# Side-chain edits in a nanobody designed against a BolA family protein

The target was a BolA family protein from an unclassified Polynucleobacter.

Target sequence: MDTSNSTSRNGRIDKYEVALKQALPIDSLKIEDESHLHAGHVGAQGGAGHYRIFIKTPAFNGLTRVQQHRLVYDALSAWMPDEIHALAIVIQ

Starting nanobody, numbered sequentially along the chain: QVQLVESGGGLVQPGGRLRLSCAASGFTSSIEYFQWYRQSPGTERELVAAIDVGSGRTDYGDSVKGRFTISRDNAKTTVYLEMNSLKPEDTATYYCSAMGGEWLYWGRGTQVTVSS

All structures and outcomes were computational predictions of interface quality, and none was tested by experiment.

## 1. Met99 to Phe

Met99, in the binder's CDR3 loop, lay against the target's helical residue His69 and was changed to Phe. The variant scored above the starting design and became the reference for subsequent edits. Phe99 kept the His69 contact and also reached target Arg65, while binder Trp106 gained contacts with target His85 and Leu87. The flat ring probably covered this part of the helix better than the flexible methionine.

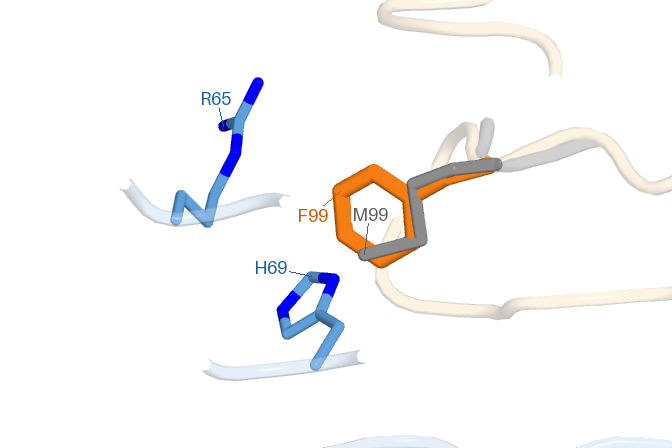
Met99 to Phe, with the old side chain in gray, the new one in orange, and target Arg65 and His69 in blue. Only one of the repeated predictions is pictured each time, with dashes for its possible hydrogen bonds; some don't hold up in repeat predictions, and the text doesn't count them.

## 2. Tyr33 to Arg

Binder Tyr33, in CDR1, rested against target Val66 and His69 and hydrogen-bonded to the latter. Changing it to Arg was predicted to diminish binding greatly. Arg33 only grazed Val66, and binder Trp106 lost its contacts with target His85 and Leu87. A flexible cation was probably a poor substitute for a ring beside a helix already bearing target Arg65 and Arg70.

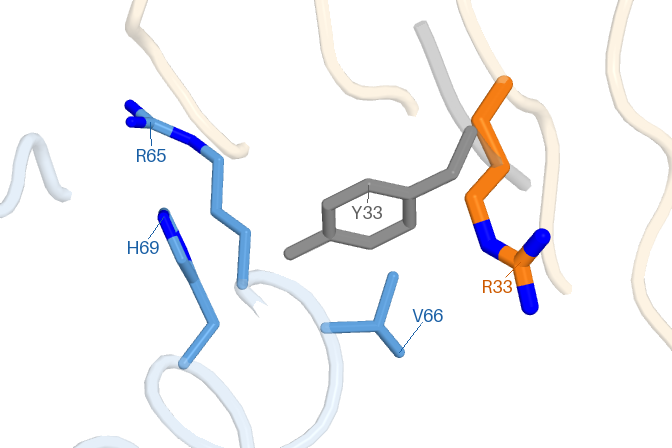
Tyr33 to Arg, shown with target Arg65, Val66 and His69.

## 3. Glu102 to Gly

Glu102 in CDR3, which formed a salt bridge with Arg52 on a target strand, was changed to Gly. The variant scored about level with the reference and was not carried forward. Gly102 made only faint contact with target Leu87, Ala88 and Ile89. The salt bridge apparently contributed little net benefit, as is common for ion pairs that compete with water.

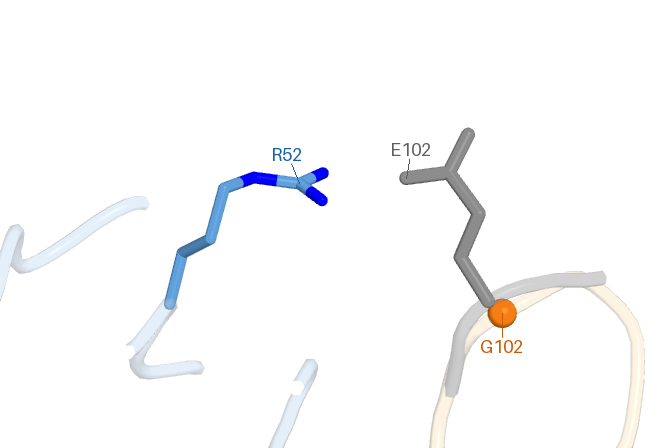
Glu102 to Gly, shown with target Arg52.

## 4. Glu32 to Phe and Tyr33 to Asp

Two CDR1 edits came together: Glu32, salt-bridged to target Arg65, became Phe, and Tyr33, which contacted target Val66 and His69, became Asp. By the model, this variant was far less likely to bind than the reference. Phe32 found no stable partner, and Asp33 merely brushed Val66. CDR1 thus lost much of its hold on the helix, although the cost of each edit could not be separated.

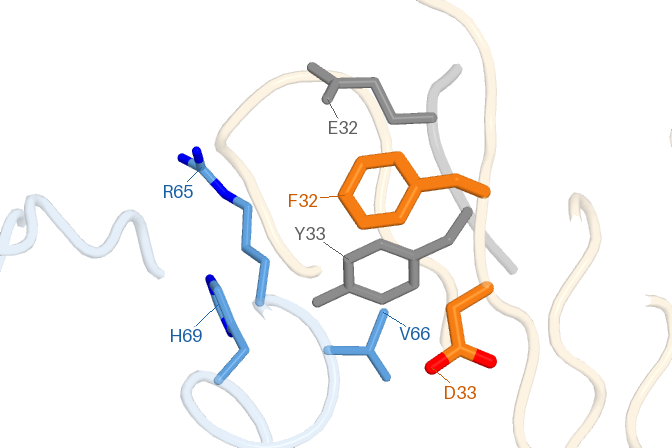
Glu32 to Phe and Tyr33 to Asp, with target Arg65, Val66 and His69.

## 5. Tyr33 to Leu

Leu replaced binder Tyr33, the partner of target Val66 and His69. The variant scored below the reference. Leu33 still lay against Val66 but neither touched nor hydrogen-bonded to His69. A sizeable aliphatic side chain seemed to supply only the hydrophobic part of tyrosine's role, which may explain why the loss was milder than with Arg.

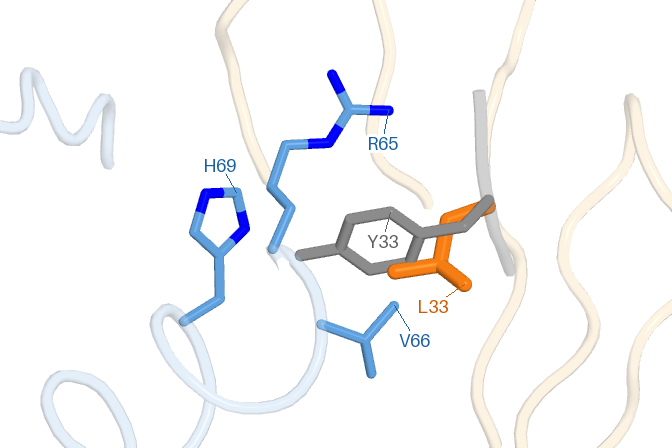
Tyr33 to Leu, beside target Arg65, Val66 and His69.

## 6. Tyr33 to Arg and Leu104 to Val

Tyr33 to Arg, at the contact with target Val66 and His69, was paired with Leu104 to Val in CDR3, where the backbone hydrogen-bonded to that of target Leu87. The pair was predicted to diminish binding sharply. Val104 kept the backbone bond and touched target His69 and Tyr73, whereas Arg33 contacted only Val66. Arg33 alone had caused a large drop, so it could account for this one, and Val104 did not rescue it.

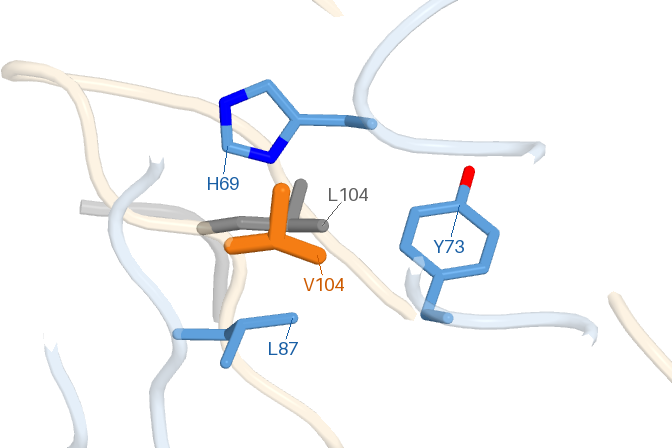
Leu104 to Val, with target His69, Tyr73 and Leu87.

## 7. Glu102 to Arg and Tyr105 to Phe

In CDR3, Glu102, the salt-bridge partner of target Arg52, became Arg, and Tyr105, which lay against target His85 and Ala86, became Phe. The variant scored far below the reference. Arg102 only skimmed the target strand from Leu87 to Val90, and Phe105 kept Ala86 but lost His85. Since Gly102 had been tolerated, the missing salt bridge was an unlikely sole cause. A positive charge near Arg52, the lost tyrosine hydroxyl, or both may have been responsible.

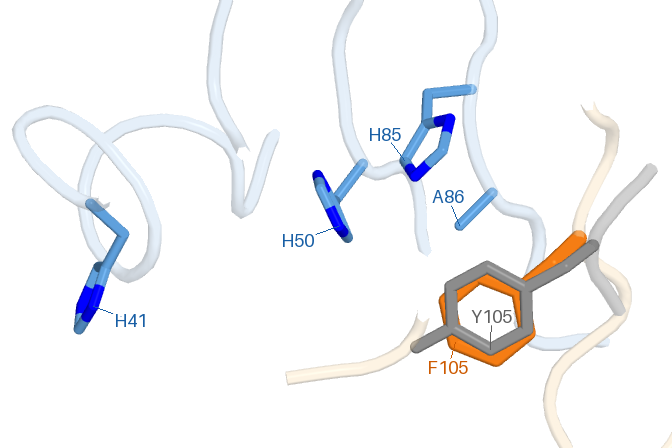
Tyr105 to Phe, with target His41, His50, His85 and Ala86.

## 8. Tyr33 to Val

Binder Tyr33, which spanned target Val66 and His69, was changed to Val. The model rated the variant much less likely to bind than the reference. Val33 made marginal contact with Val66 and none with His69. The short, branched side chain probably lacked the reach to preserve even the hydrophobic contact that Leu had kept.

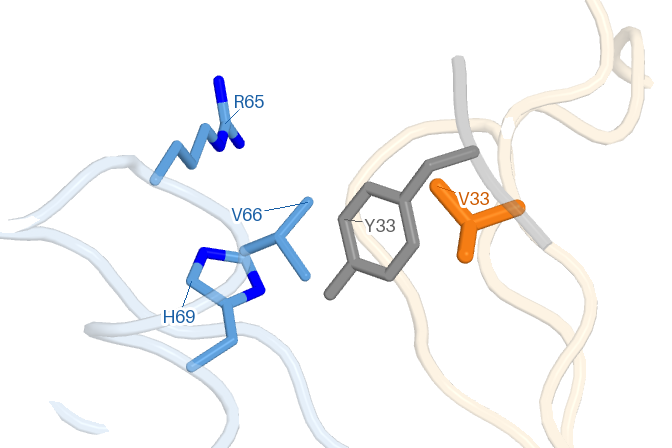
Tyr33 to Val, shown with target Arg65, Val66 and His69.

## 9. Trp103 to His

Trp103 in CDR3 covered a broad target patch formed by Glu34, His38, His50, Tyr51 and Ala86 through Ala88. Its replacement with His was predicted to diminish binding. His103 hydrogen-bonded to Glu34 and stayed against Ala86 through Ala88, but no longer reached His38, His50 or Tyr51. The new polar bond apparently did not make up for the surface that the larger indole had buried.

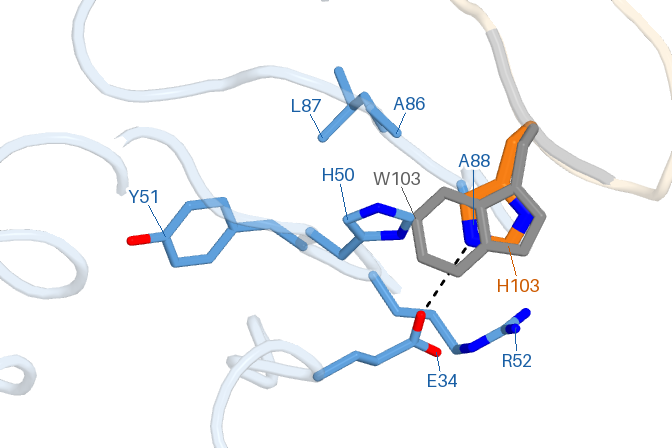
Trp103 to His, with target Glu34, His50 through Arg52, and Ala86 through Ala88.

## 10. Trp103 to Ile and Leu104 to Ile

Ile replaced both binder Trp103, on the patch around target His50 and Ala88, and binder Leu104, backbone-bonded to target Leu87. This variant scored far below the reference. Ile103 touched only target Ala86 and Ala88, while Ile104 kept the backbone bond and met target His69 and Tyr73. Binder Glu102 also lost its salt bridge to target Arg52. Removal of the indole was a plausible cause, given the His103 result, but the edits were not tested separately.

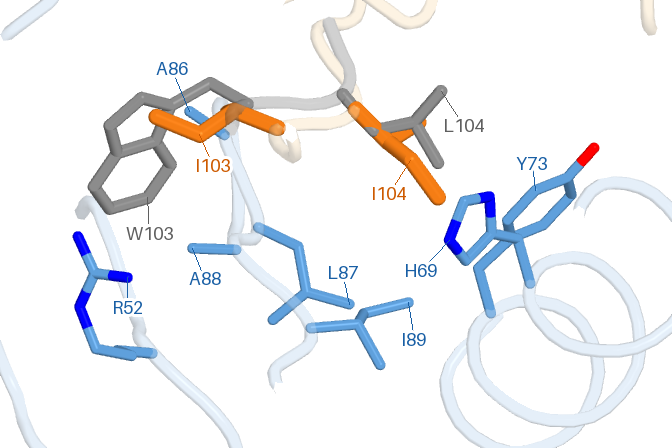
Trp103 to Ile and Leu104 to Ile, with target Arg52, His69, Tyr73 and Ala86 through Ile89.

## 11. Leu104 to Asp and Tyr105 to Glu

Binder Leu104, whose backbone paired with target Leu87, became Asp, and binder Tyr105, next to target His85 and Ala86, became Glu. By the model, binding was far less likely than for the reference. The nanobody could not be placed reliably on the target, so no new contacts could be assigned. Burying adjacent carboxylates against a largely uncharged surface may have been too costly.

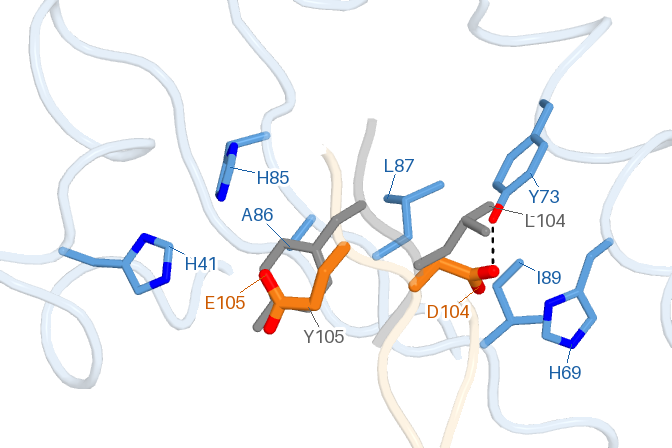
Leu104 to Asp and Tyr105 to Glu, with target residues including His69, Tyr73, His85, Ala86 and Leu87.

## 12. Asp59 to Tyr

Asp59 in CDR2 had no persistent target contact in the reference, although it had paired with target Arg70 in the starting design. Changing it to Tyr left predicted binding essentially unchanged, and the edit was not kept. Tyr59 likewise found no lasting partner. Elsewhere, the binder's N-terminus gained hydrogen bonds to target His41 and His85, while binder Arg45 and Trp106 each gave up some contact. Position 59 appeared to be peripheral.

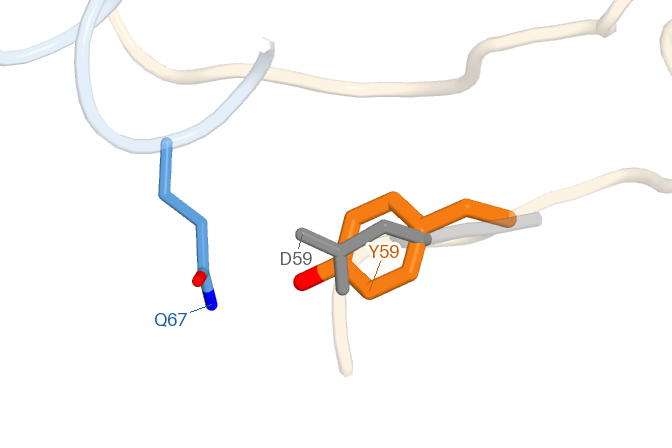
Asp59 to Tyr, shown with target Gln67.

## 13. Tyr33 to Gln

Gln was substituted for binder Tyr33 at its contact with target Val66 and His69. A large loss of binding was predicted. Gln33 lay against Val66 but did not engage His69, and binder Trp106 lost target His85 and Leu87. Hydrogen-bonding capacity alone seemed insufficient, perhaps because tyrosine's rigid ring both buried surface and positioned its hydroxyl.

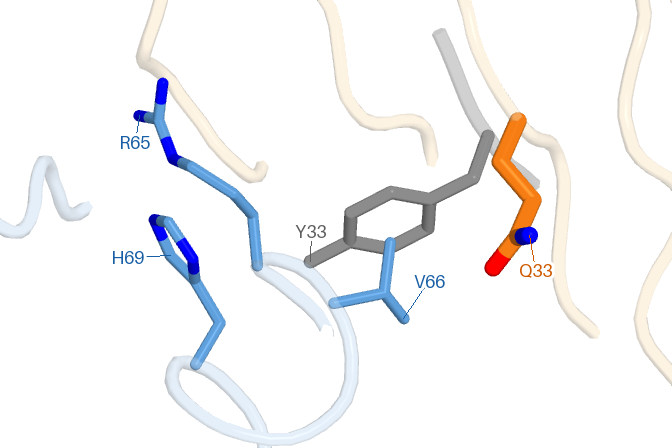
Tyr33 to Gln, beside target Arg65, Val66 and His69.

## 14. Phe99 to Arg

Binder Phe99, whose ring rested on target Arg65 and His69, was changed to Arg. The variant scored below the reference. Arg99 kept contact with His69 and added a hydrogen bond to it, but brought its positive charge close to Arg65. Binder Trp106 also lost target His85 and Leu87. Repulsion and the loss of the ring probably outweighed the new bond.

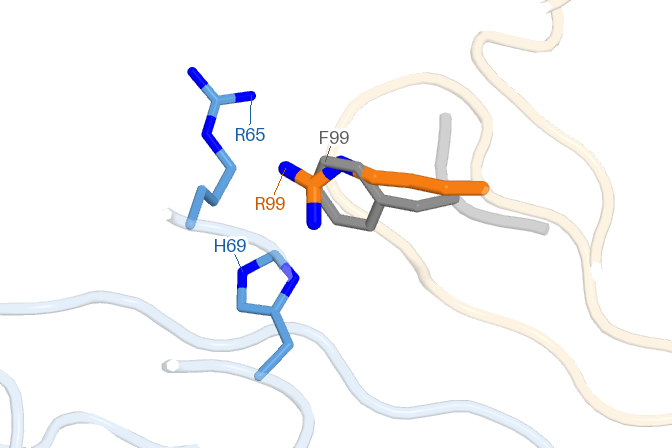
Phe99 to Arg, with target Arg65 and His69.

## 15. Tyr33 to Ile and Asp59 to Arg

Binder Tyr33, in contact with target Val66 and His69, became Ile, and binder Asp59, which had no stable partner, became Arg. Together the edits made binding far less likely, by the model. No dependable bound arrangement emerged, so contacts could not explain the result. It was consistent with the other replacements of Tyr33, although repulsion between Arg59 and target Arg70 may also have contributed.

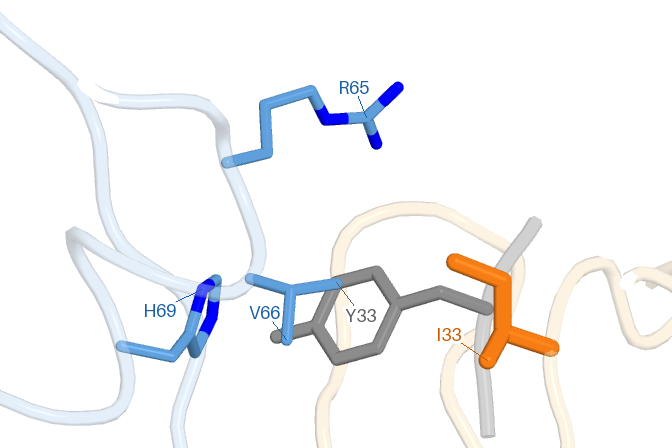
Tyr33 to Ile, with target Arg65, Val66 and His69.

## 16. Gln35 to Glu and Gly56 to Asp

Gln35 in CDR1, which lightly touched target Val66, became Glu, and Gly56 in CDR2, which made no consistent contact, became Asp. The pair was predicted to boost binding, and both edits entered the new reference. Glu35 formed a salt bridge with target Arg70, Asp56 remained without a partner, and binder Trp106 lost its contact with target His85. The salt bridge was the most evident explanation, but neither edit was isolated, and Asp56 may have added longer-range attraction.

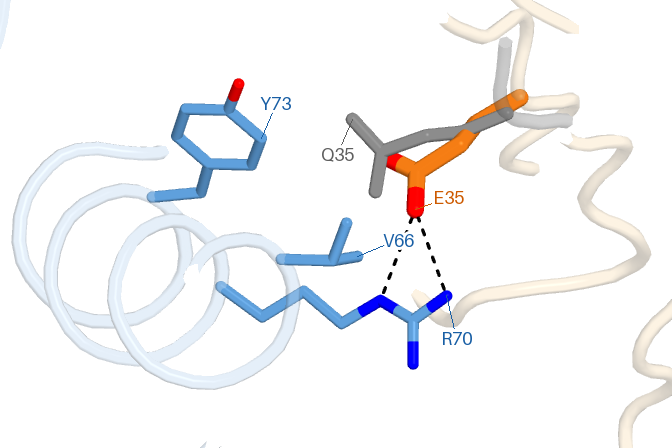
Gln35 to Glu, with target Val66, Arg70 and Tyr73.

## 17. Leu104 to Thr

Binder Leu104, which now lay against target Tyr73 as well as pairing with the backbone of target Leu87, was changed to Thr. The variant scored above the reference and replaced it. Thr104 preserved both interactions and added a hydrogen bond to Tyr73. In the binder framework, Leu47 gained contact with target Arg70, and Trp106 formed a backbone hydrogen bond with target His85. A small, uncharged hydroxyl probably suited Tyr73 and may have let the neighboring backbones pair more closely.

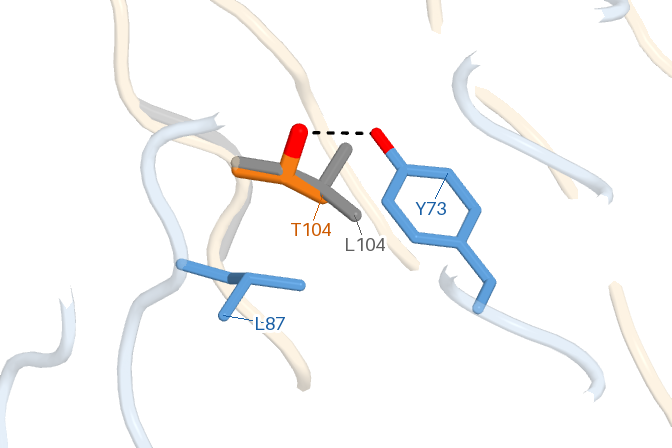
Leu104 to Thr, with target Tyr73 and Leu87.

## 18. Glu35 to Ile

Binder Glu35, salt-bridged to target Arg70, was changed to Ile. By the model, the variant was less likely to bind than the reference, and Glu35 was retained. Ile35 lay against target Arg70 and Tyr73 but could not form an ion pair. With binder Asp56 unchanged, the result supported the inference that charge pairing at position 35 was worth more than nonpolar contact.

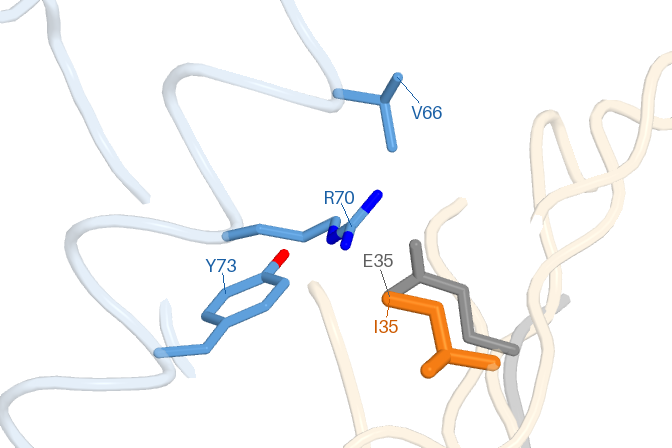
Glu35 to Ile, with target Val66, Arg70 and Tyr73.

## Final design and target preferences

Variant 17 was the best design and scored far above the starting nanobody, with a confidently predicted interface. It carried Gln35 to Glu, Gly56 to Asp, Met99 to Phe and Leu104 to Thr.

Final sequence: QVQLVESGGGLVQPGGRLRLSCAASGFTSSIEYFEWYRQSPGTERELVAAIDVGSDRTDYGDSVKGRFTISRDNAKTTVYLEMNSLKPEDTATYYCSAFGGEWTYWGRGTQVTVSS

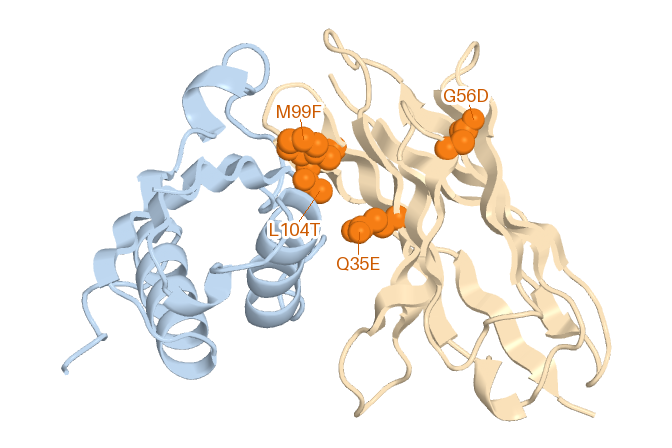
The final complex, with the target in pale blue, the binder in pale orange, and side chains that differ from the start as orange spheres.

Along the target helix from Arg65 to Tyr73, the predictions favored aromatic rings flanked by acids. Binder Tyr33 covered target Val66 and, in the final design, hydrogen-bonded to target His69 and Tyr73; every variant lacking it scored lower. Binder Phe99 lay across target Arg65 and His69, while binder Glu32 and Glu35 paired with target Arg65 and Arg70, respectively.

Along the target segment from His85 to Ala88, the predictions favored a large aromatic at binder position 103 and backbone pairing through positions 104 and 106. Thr was the preferred residue among those tried at 104, where it also hydrogen-bonded to target Tyr73. Binder Tyr105 lay on target His85 and Ala86 but was never edited alone. The salt bridges made by binder Asp59 and Glu102 seemed less important, as these positions tolerated Tyr and Gly, respectively.

The predictions disfavored replacing binder Tyr33, shrinking Trp103, or placing Arg at position 33 or 99 against the basic helix. On the weaker evidence of paired edits, they also argued against Arg at 102 and acids at 104 and 105.